The starting design is a helical minibinder of 91 residues, directed against a catabolite repression HPr-like phosphocarrier protein from Eubacteriales.

Target sequence: MIETPVVVKQEQGLDGRPIALLVQEASQYASKVYIHIDEKQINAKSIMGMMSLTLKEGETFTVVTEGEDEVKAAEGIKSFFSEDSK

Starting design: MSKKEFLELLLDIAEAFEIFKEVAEENGLSAEEVAEKFADEEDLFIELVKALKENDDEAIEKIVRKIRKKYGKIYAEILRIMIERFRERHQ

This is the structural model for those sequences.
Amino acid sequence: MIETPVVVKQEQGLDGRPIALLVQEASQYASKVYIHIDEKQINAKSIMGMMSLTLKEGETFTVVTEGEDEVKAAEGIKSFFSEDSK
Amino acid sequence: MSKKEFLELLLDIAEAFEIFKEVAEENGLSAEEVAEKFADEEDLFIELVKALKENDDEAIEKIVRKIRKKYGKIYAEILRIMIERFRERHQ
Repeated sequence: MIETPVVVKQEQGLDGRPIALLVQEASQYASKVYIHIDEKQINAKSIMGMMSLTLKEGETFTVVTEGEDEVKAAEGIKSFFSEDSK
Repeated sequence: MSKKEFLELLLDIAEAFEIFKEVAEENGLSAEEVAEKFADEEDLFIELVKALKENDDEAIEKIVRKIRKKYGKIYAEILRIMIERFRERHQ
């Protein structure tokens, strides 16, 4: 199990398009992928679950990955938030 | 399903849900509260997007009735307006 702190760097936060790309990224890994924020635990492989979050620029949360490819999953999700979604 | 087809489905669901939240706000509801209320309805929105893309009016009406029964008339009407806007954007 790997816990990875992440900061939203997108100026307008994350809307539907970046969130869909994030869900697609998370879905390619066999590991469980969860977003932990404000005592909530959201399955990053669920588009509707992720759309229920309001992720604004500068907000922080923790990505939790657990499984065979948990390291690769953590790196892939962290990369998504560190640079650009495109 | 290919990676491209999967992304297209996710984008369609995201667009439908964004429109749903927009219509809810226009009717005096909190978009944030609506988003949390419907976060667990992914299977229903998947069915809805598929029905919309196939122009399956019977399936669409079944989904509207499910929402009316579970969440009440106001959310069923919001869903109808969302459906109209989604179809207009894809015509």

All structures and changes in binding described here come from computation, not experiment.

The binder's first helix lies across the target. Its Phe6, Leu7, Leu10 and Leu11 cover the target helix running from Arg17 to Ser27, while Lys3 makes a backbone hydrogen bond with target Gln24. Further along, binder Ile13, Ala14, Phe17 and Glu18 meet a patch formed by target Ile47, Met48 and Met51. On the second helix, Ala35 touches target Ser52 and Glu36 pairs with target Lys40. On the third, Phe45 rests on target Met48, and Glu42 hydrogen-bonds to target Ser46 and the backbone of Ile47 and Met48. Each candidate is made from the current lead, initially this design, and compared with it.

The first candidate carries A39V, in the second helix, where alanine only grazes target Met48 and Gly49. Bearing this substitution, the binder is predicted to bind more strongly. Valine also touches these residues only lightly, and binder Leu7 loses contact with target Gln24, so the contacts do not explain the gain. A39V becomes the current lead.

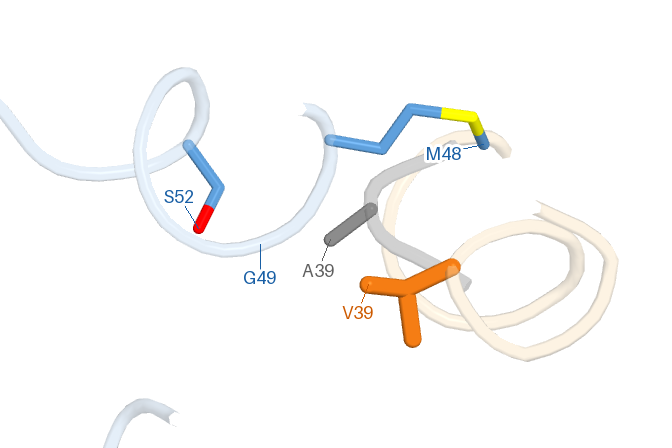
A39V beside target Met48, Gly49 and Ser52, with the old side chain gray, the new one orange and the target's residues blue. Only one of the repeated predictions is pictured each time, with dashes for its possible hydrogen bonds; the text follows the consensus of the predictions, so the two can differ.

F6W+E18Q alters both ends of the first helix, where Phe6 lies against target Gln24 and Ser27, and Glu18 against target Met51. Per the model, the pair probably impairs recognition of the target. Trp6 loses Ser27 and only brushes Gln24, and Gln18 has little contact with Met51. The larger ring may fit poorly against the target helix, although the two effects cannot be separated.

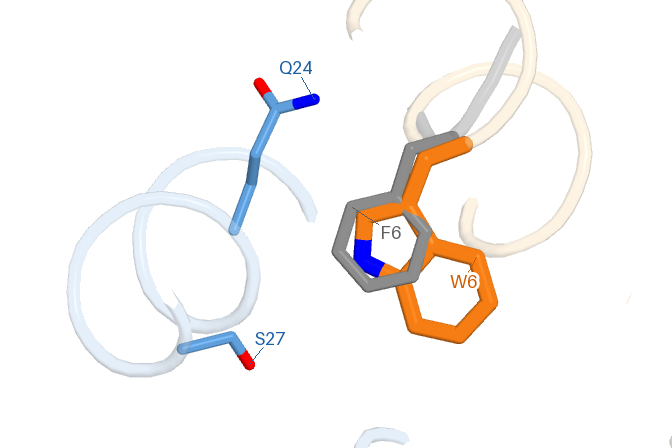
F6W with target Gln24 and Ser27.

L7I replaces a first-helix leucine that sits on target Ala20 and Leu21. The mutation renders the binder less potent in predicted binding. Isoleucine keeps both contacts and adds target Gln24, but binder Lys3 trades its hydrogen bond with Gln24 for simple packing, and binder Ala14 leaves target Ile47. Branching closer to the backbone may shift how the helix sits.

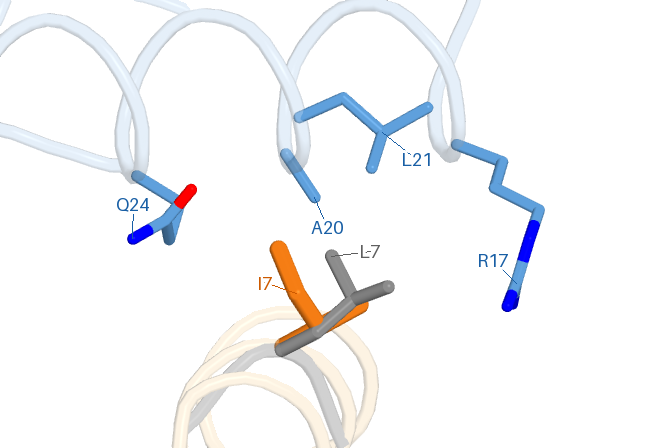
L7I among target Arg17, Ala20, Leu21 and Gln24.

A35Y puts an aromatic ring on the second helix, at an alanine that has no stable target contact in the current lead. With this substitution, the binder is expected to bind less strongly. Tyrosine reaches target Met48, Gly49 and Ser52, and binder Leu7 and Phe17 also gain contacts. However, binder Ile13 loses target Met48, and Glu42 loses its hydrogen bond to the backbone of target Ile47. The added packing seems to come at the expense of more valuable interactions.

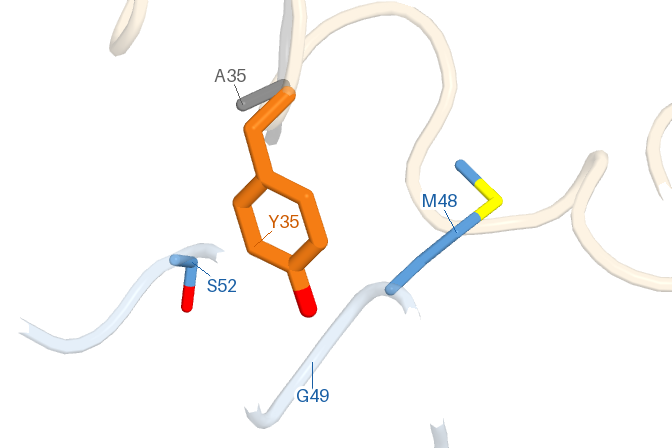
A35Y with target Met48, Gly49 and Ser52.

K3R+I13V changes the lysine that bonds with target Gln24 and the isoleucine that covers target Ile47 and Met48, both in the first helix. According to the model, recognition probably remains intact. Arg3 retains the backbone hydrogen bond and also leans on Gln24, while Val13 keeps both hydrophobic partners. These conservative changes appear to preserve each position's role, and the current lead is retained.

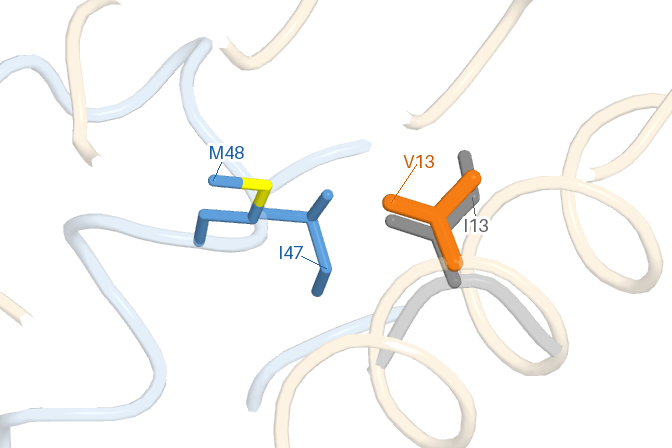
I13V against target Ile47 and Met48.

L7H returns to the leucine on target Ala20 and Leu21. It makes the binder less potent at binding in the prediction. Histidine holds Leu21 but loses Ala20. A flat, polar ring is probably a poor substitute on this nonpolar spot, and the isoleucine result suggests that shape matters as well as hydrophobicity.

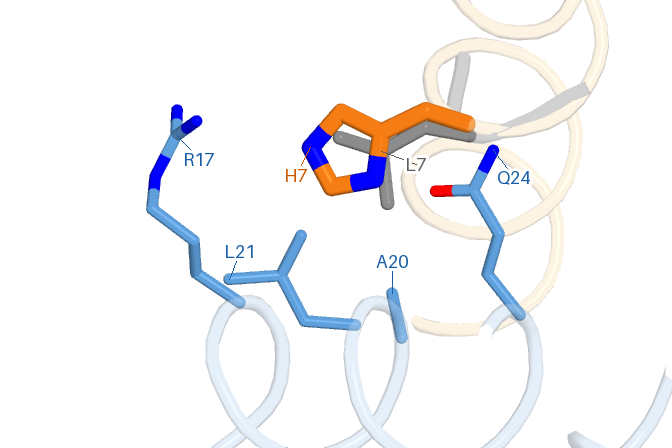
L7H with target Arg17, Ala20, Leu21 and Gln24.

F6W+V39F enlarges both Phe6, which contacts target Gln24 and Ser27, and Val39, which skims target Met48 and Gly49. Bearing these substitutions, the binder is predicted to bind far less strongly. Trp6 again makes only a glancing contact with Gln24. Phe39 presses on Gly49, and although binder Glu42 gains packing with target Ile47, binder Ile13 and Ala14 lose target Met48 and Ile47, respectively. The loss exceeds that of the earlier F6W pair, hinting that a ring at position 39 props the interface open, though V39F is not tested alone.

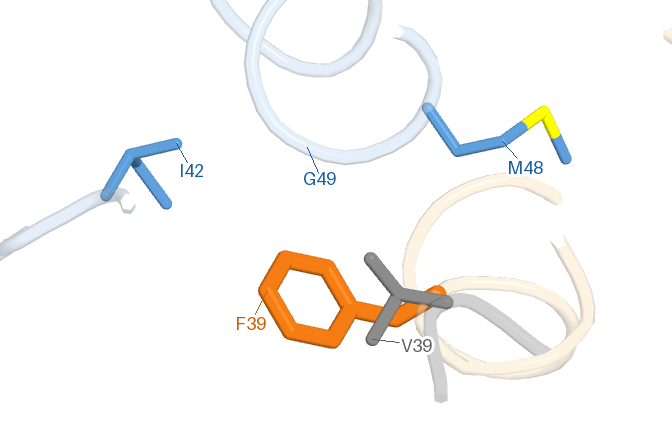
V39F near target Ile42, Met48 and Gly49.

E18R reverses the charge of the first-helix residue lying against target Met51. Per the model, it probably leaves recognition about the same. Arginine hardly reaches Met51, but binder Phe17 picks up that contact. Charge seems to matter little beside this uncharged partner, and the mutation is not kept.

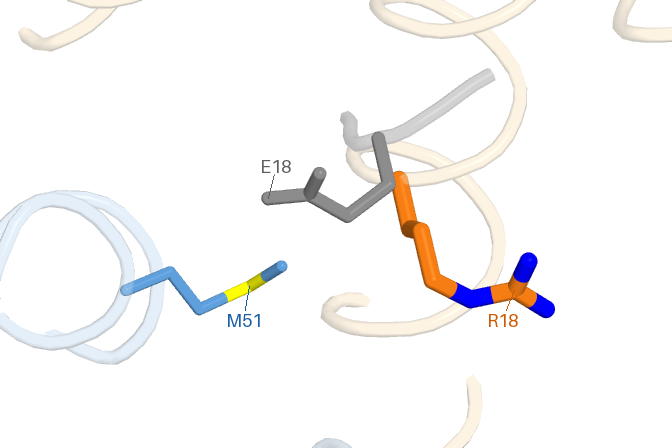
E18R beside target Met51.

A35F+D40P changes Ala35 in the second helix and Asp40 in the following loop, neither of which contacts the target consistently. The pair renders the binder more potent in predicted binding. Phe35 settles on target Met51 and Ser52. Binder Phe17 gains Met51 as Glu18 loses it, and Val39 now rests on target Gly49. Unlike tyrosine, phenylalanine lacks a hydroxyl to accommodate, and here the Ile13 and Glu42 interactions survive. Pro40 stays off the target but may stiffen the loop, so either mutation could contribute. Both join A39V in the current lead.

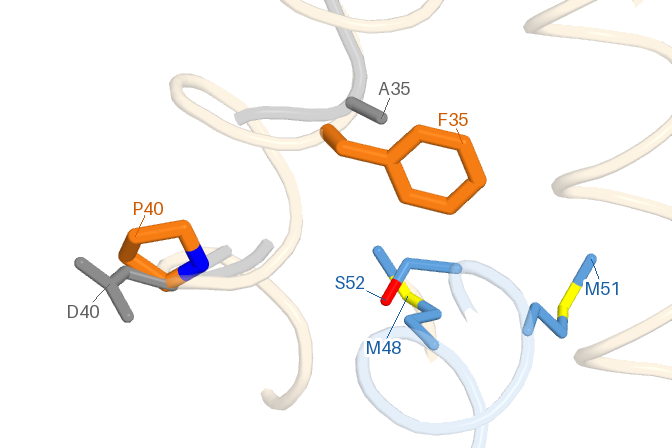
A35F+D40P with target Met48, Met51 and Ser52.

E42W replaces the third-helix glutamate that hydrogen-bonds to target Ser46 and the backbone of Ile47 and Met48. With this substitution, computed binding is much weaker. Tryptophan lies on target Met48 and Gly49 but makes none of those bonds, and binder Ile13, Ala14 and Phe35 each lose a hydrophobic contact. A carboxylate suits the exposed backbone amides at the start of a helix, and this capping probably helps position the whole binder.

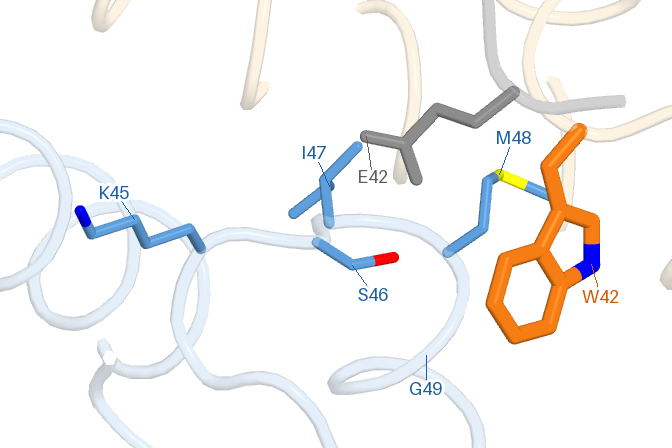
E42W at the target segment from Lys45 to Gly49.

I60V shortens a fourth-helix residue that has no regular contact with the target. The model suggests that recognition is probably unaffected. Valine likewise stays clear of the interface, where a small change this remote would presumably have little influence. The current lead stands.

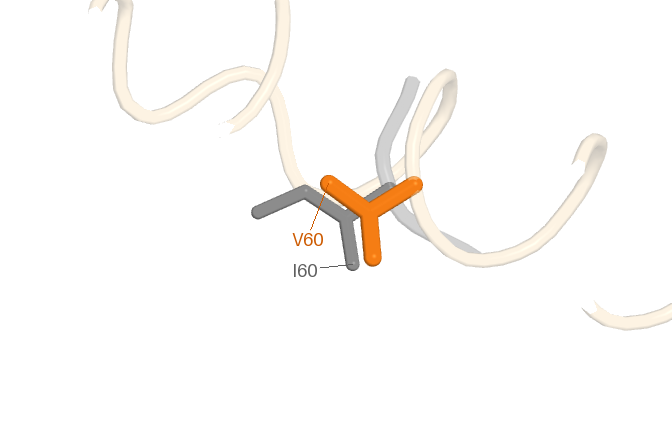
I60V, with no target residue close enough to be drawn.

K21L+K73S removes lysines from the first and fifth helices, neither in sustained contact with the target. The pair leaves the binder neither more nor less potent in predicted binding. Neither new residue engages the target, although binder Glu18 regains target Met51. These charges appear dispensable, and the mutations are not carried forward.

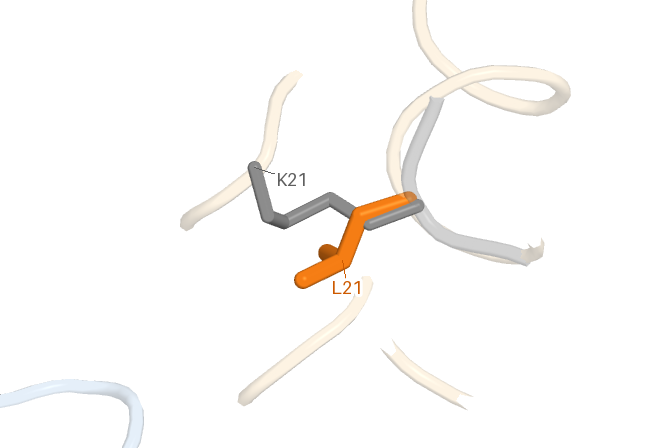
K21L, which has no target residue near enough to show.

I13G removes the side chain covering target Ile47 and Met48. Bearing this substitution, the binder is expected to bind far less strongly. Glycine scarcely meets Met48. Binder Ala14 loses target Ile47, and Phe17 and Phe35 both lose target Met51, though Phe35 gains Gly49. Since valine was tolerated, the likely problem is the gap left in the hydrophobic contact, perhaps compounded by glycine's tendency to loosen helices.

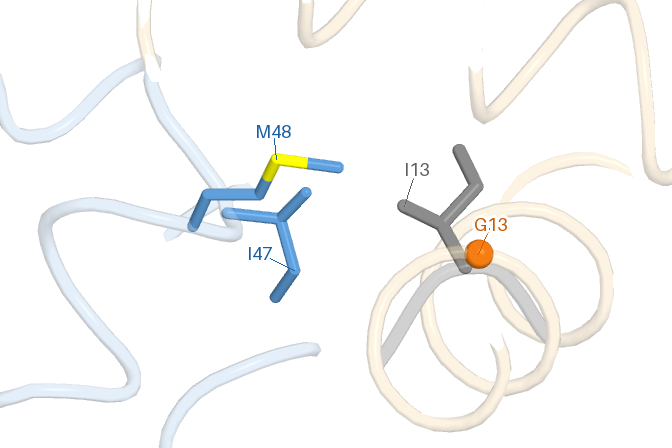
I13G with target Ile47 and Met48.

A14S adds a hydroxyl to the first-helix alanine nestled against target Ile47 and Met51. Per the model, recognition probably stays much as it was. Serine keeps both contacts, suggesting that it is small enough to fit despite its polarity. The current lead keeps alanine.

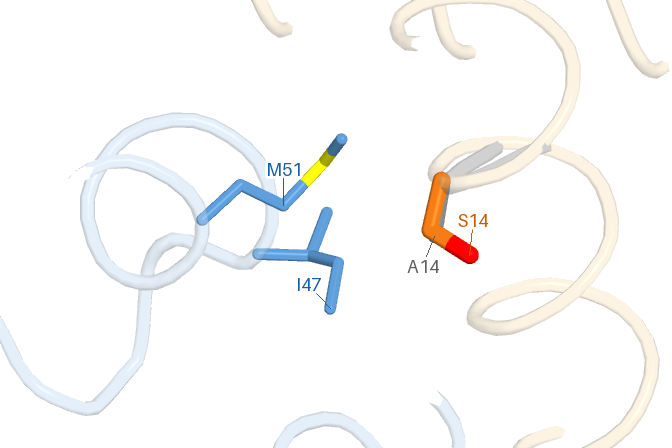
A14S with target Ile47 and Met51.

F17R+F45L replaces two aromatic residues: Phe17 in the first helix, on target Met48 and Met51, and Phe45 in the third, on target Met48. The pair renders the binder far less potent in the prediction. No reliable bound arrangement emerges, so new contacts cannot be assigned. Methionine packs well against aromatic rings, and removing two while introducing a charge plausibly disrupts this patch. The share due to each mutation is unknown.

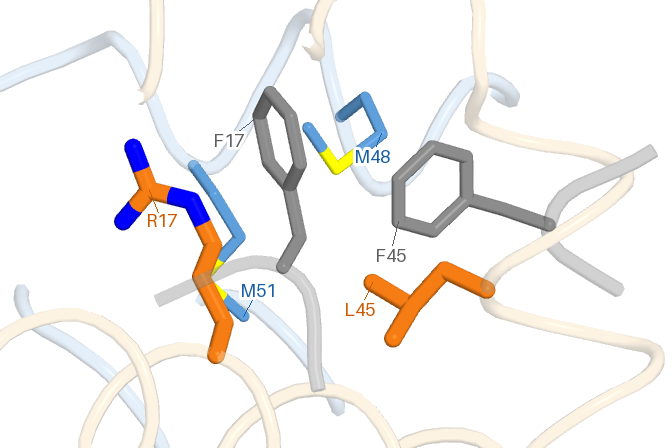
F17R+F45L with target Met48 and Met51.

E42R puts a positive charge in place of the glutamate bonded to target Ser46, Ile47 and Met48. With this substitution, the binder is predicted to bind much more weakly. Arginine keeps only packing against Met48. Binder Ile13 and Val39 both lose that methionine, and Phe35 loses target Met51. As with tryptophan, the likely cause is a side chain unable to accept hydrogen bonds from the target backbone.

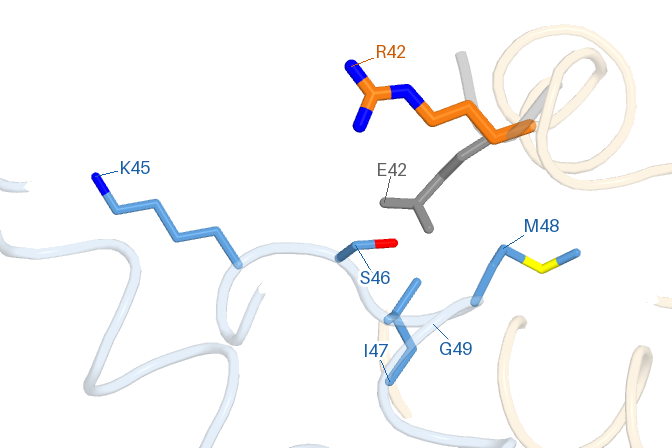
E42R with target Lys45, Ser46, Ile47, Met48 and Gly49.

L7K+L11E places charges at two first-helix leucines, Leu7 on target Ala20 and Leu21, and Leu11 on target Arg17 and Ala20. According to the model, the pair probably impairs recognition severely. Glu11 forms a salt bridge with Arg17, but Lys7 brings a like charge close to the same arginine. Neither covers Ala20, and binder Ile13, Ala14 and Val39 lose contacts along target Ile47 to Gly49. The salt bridge apparently cannot offset the repulsion and lost hydrophobic cover.

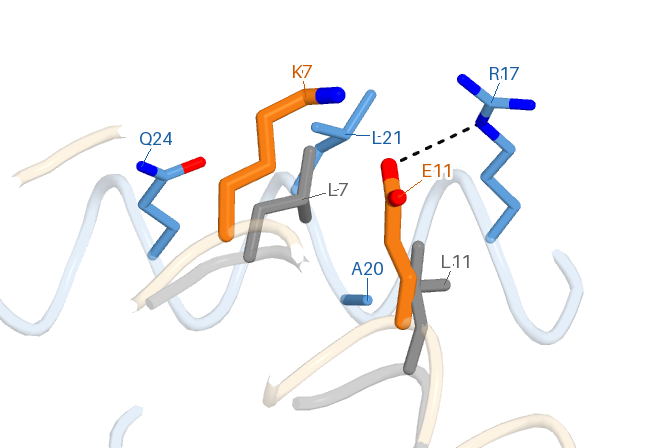
L7K+L11E among target Arg17, Ala20, Leu21 and Gln24.

K3R+E42D makes two charge-preserving changes, at the lysine bonded to target Gln24 and the glutamate bonded to target Ser46, Ile47 and Met48. The pair renders the binder far less potent in computed binding. Arg3 keeps its hydrogen bond. Asp42 retains the bonds to Ser46 and Ile47 but loses the one to the Met48 backbone, and binder Val39 also loses Met48. Because K3R was tolerated alongside I13V, the shorter reach of aspartate is the likelier cause, although E42D is not tested alone.

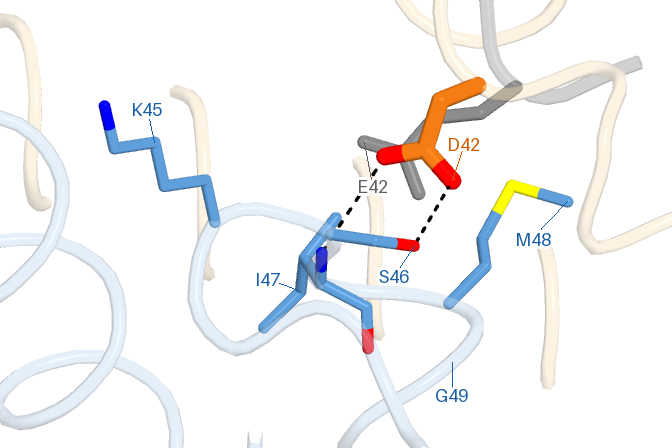
E42D at the target segment from Lys45 to Gly49.

The best design overall carries A35F+A39V+D40P. It is predicted to bind more strongly than the starting design, with a confidently modelled interface.

Final design: MSKKEFLELLLDIAEAFEIFKEVAEENGLSAEEVFEKFVPEEDLFIELVKALKENDDEAIEKIVRKIRKKYGKIYAEILRIMIERFRERHQ

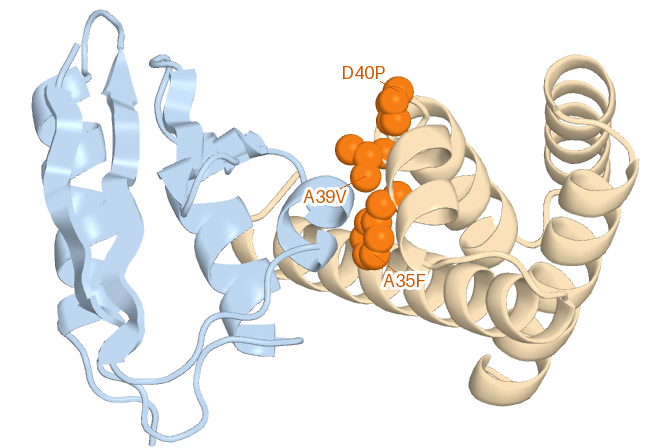
The final complex, with the target pale blue, the binder pale orange and the side chains that differ from the start as orange spheres.

For this target, the predictions favor hydrophobic cover of Ile47, Met48 and Met51, supplied by a branched aliphatic residue at binder position 13, a small residue at 14 and the phenylalanines at 17 and 45. They strongly favor glutamate at binder position 42, whose length and carboxylate suit target Ser46 and the adjoining backbone. Beside this patch, they favor valine at binder position 39 and the combination of Phe35 with Pro40. Along the target helix from Arg17 to Ser27, they favor leucine at binder position 7 and support keeping Phe6 and Leu11. Binder Leu10 contacts both regions but is never varied.

The changes tried at binder positions 3, 18, 21, 60 and 73 appear tolerated. The predictions argue against glycine at 13, tyrosine at 35 and any tested replacement at 7 or 42. With less certainty, because the mutations come in pairs, they also disfavor larger rings at 6 and 39 and charges at 11 and 17. Added contacts seem worthwhile only when the existing hydrophobic packing and backbone hydrogen bonds stay in place.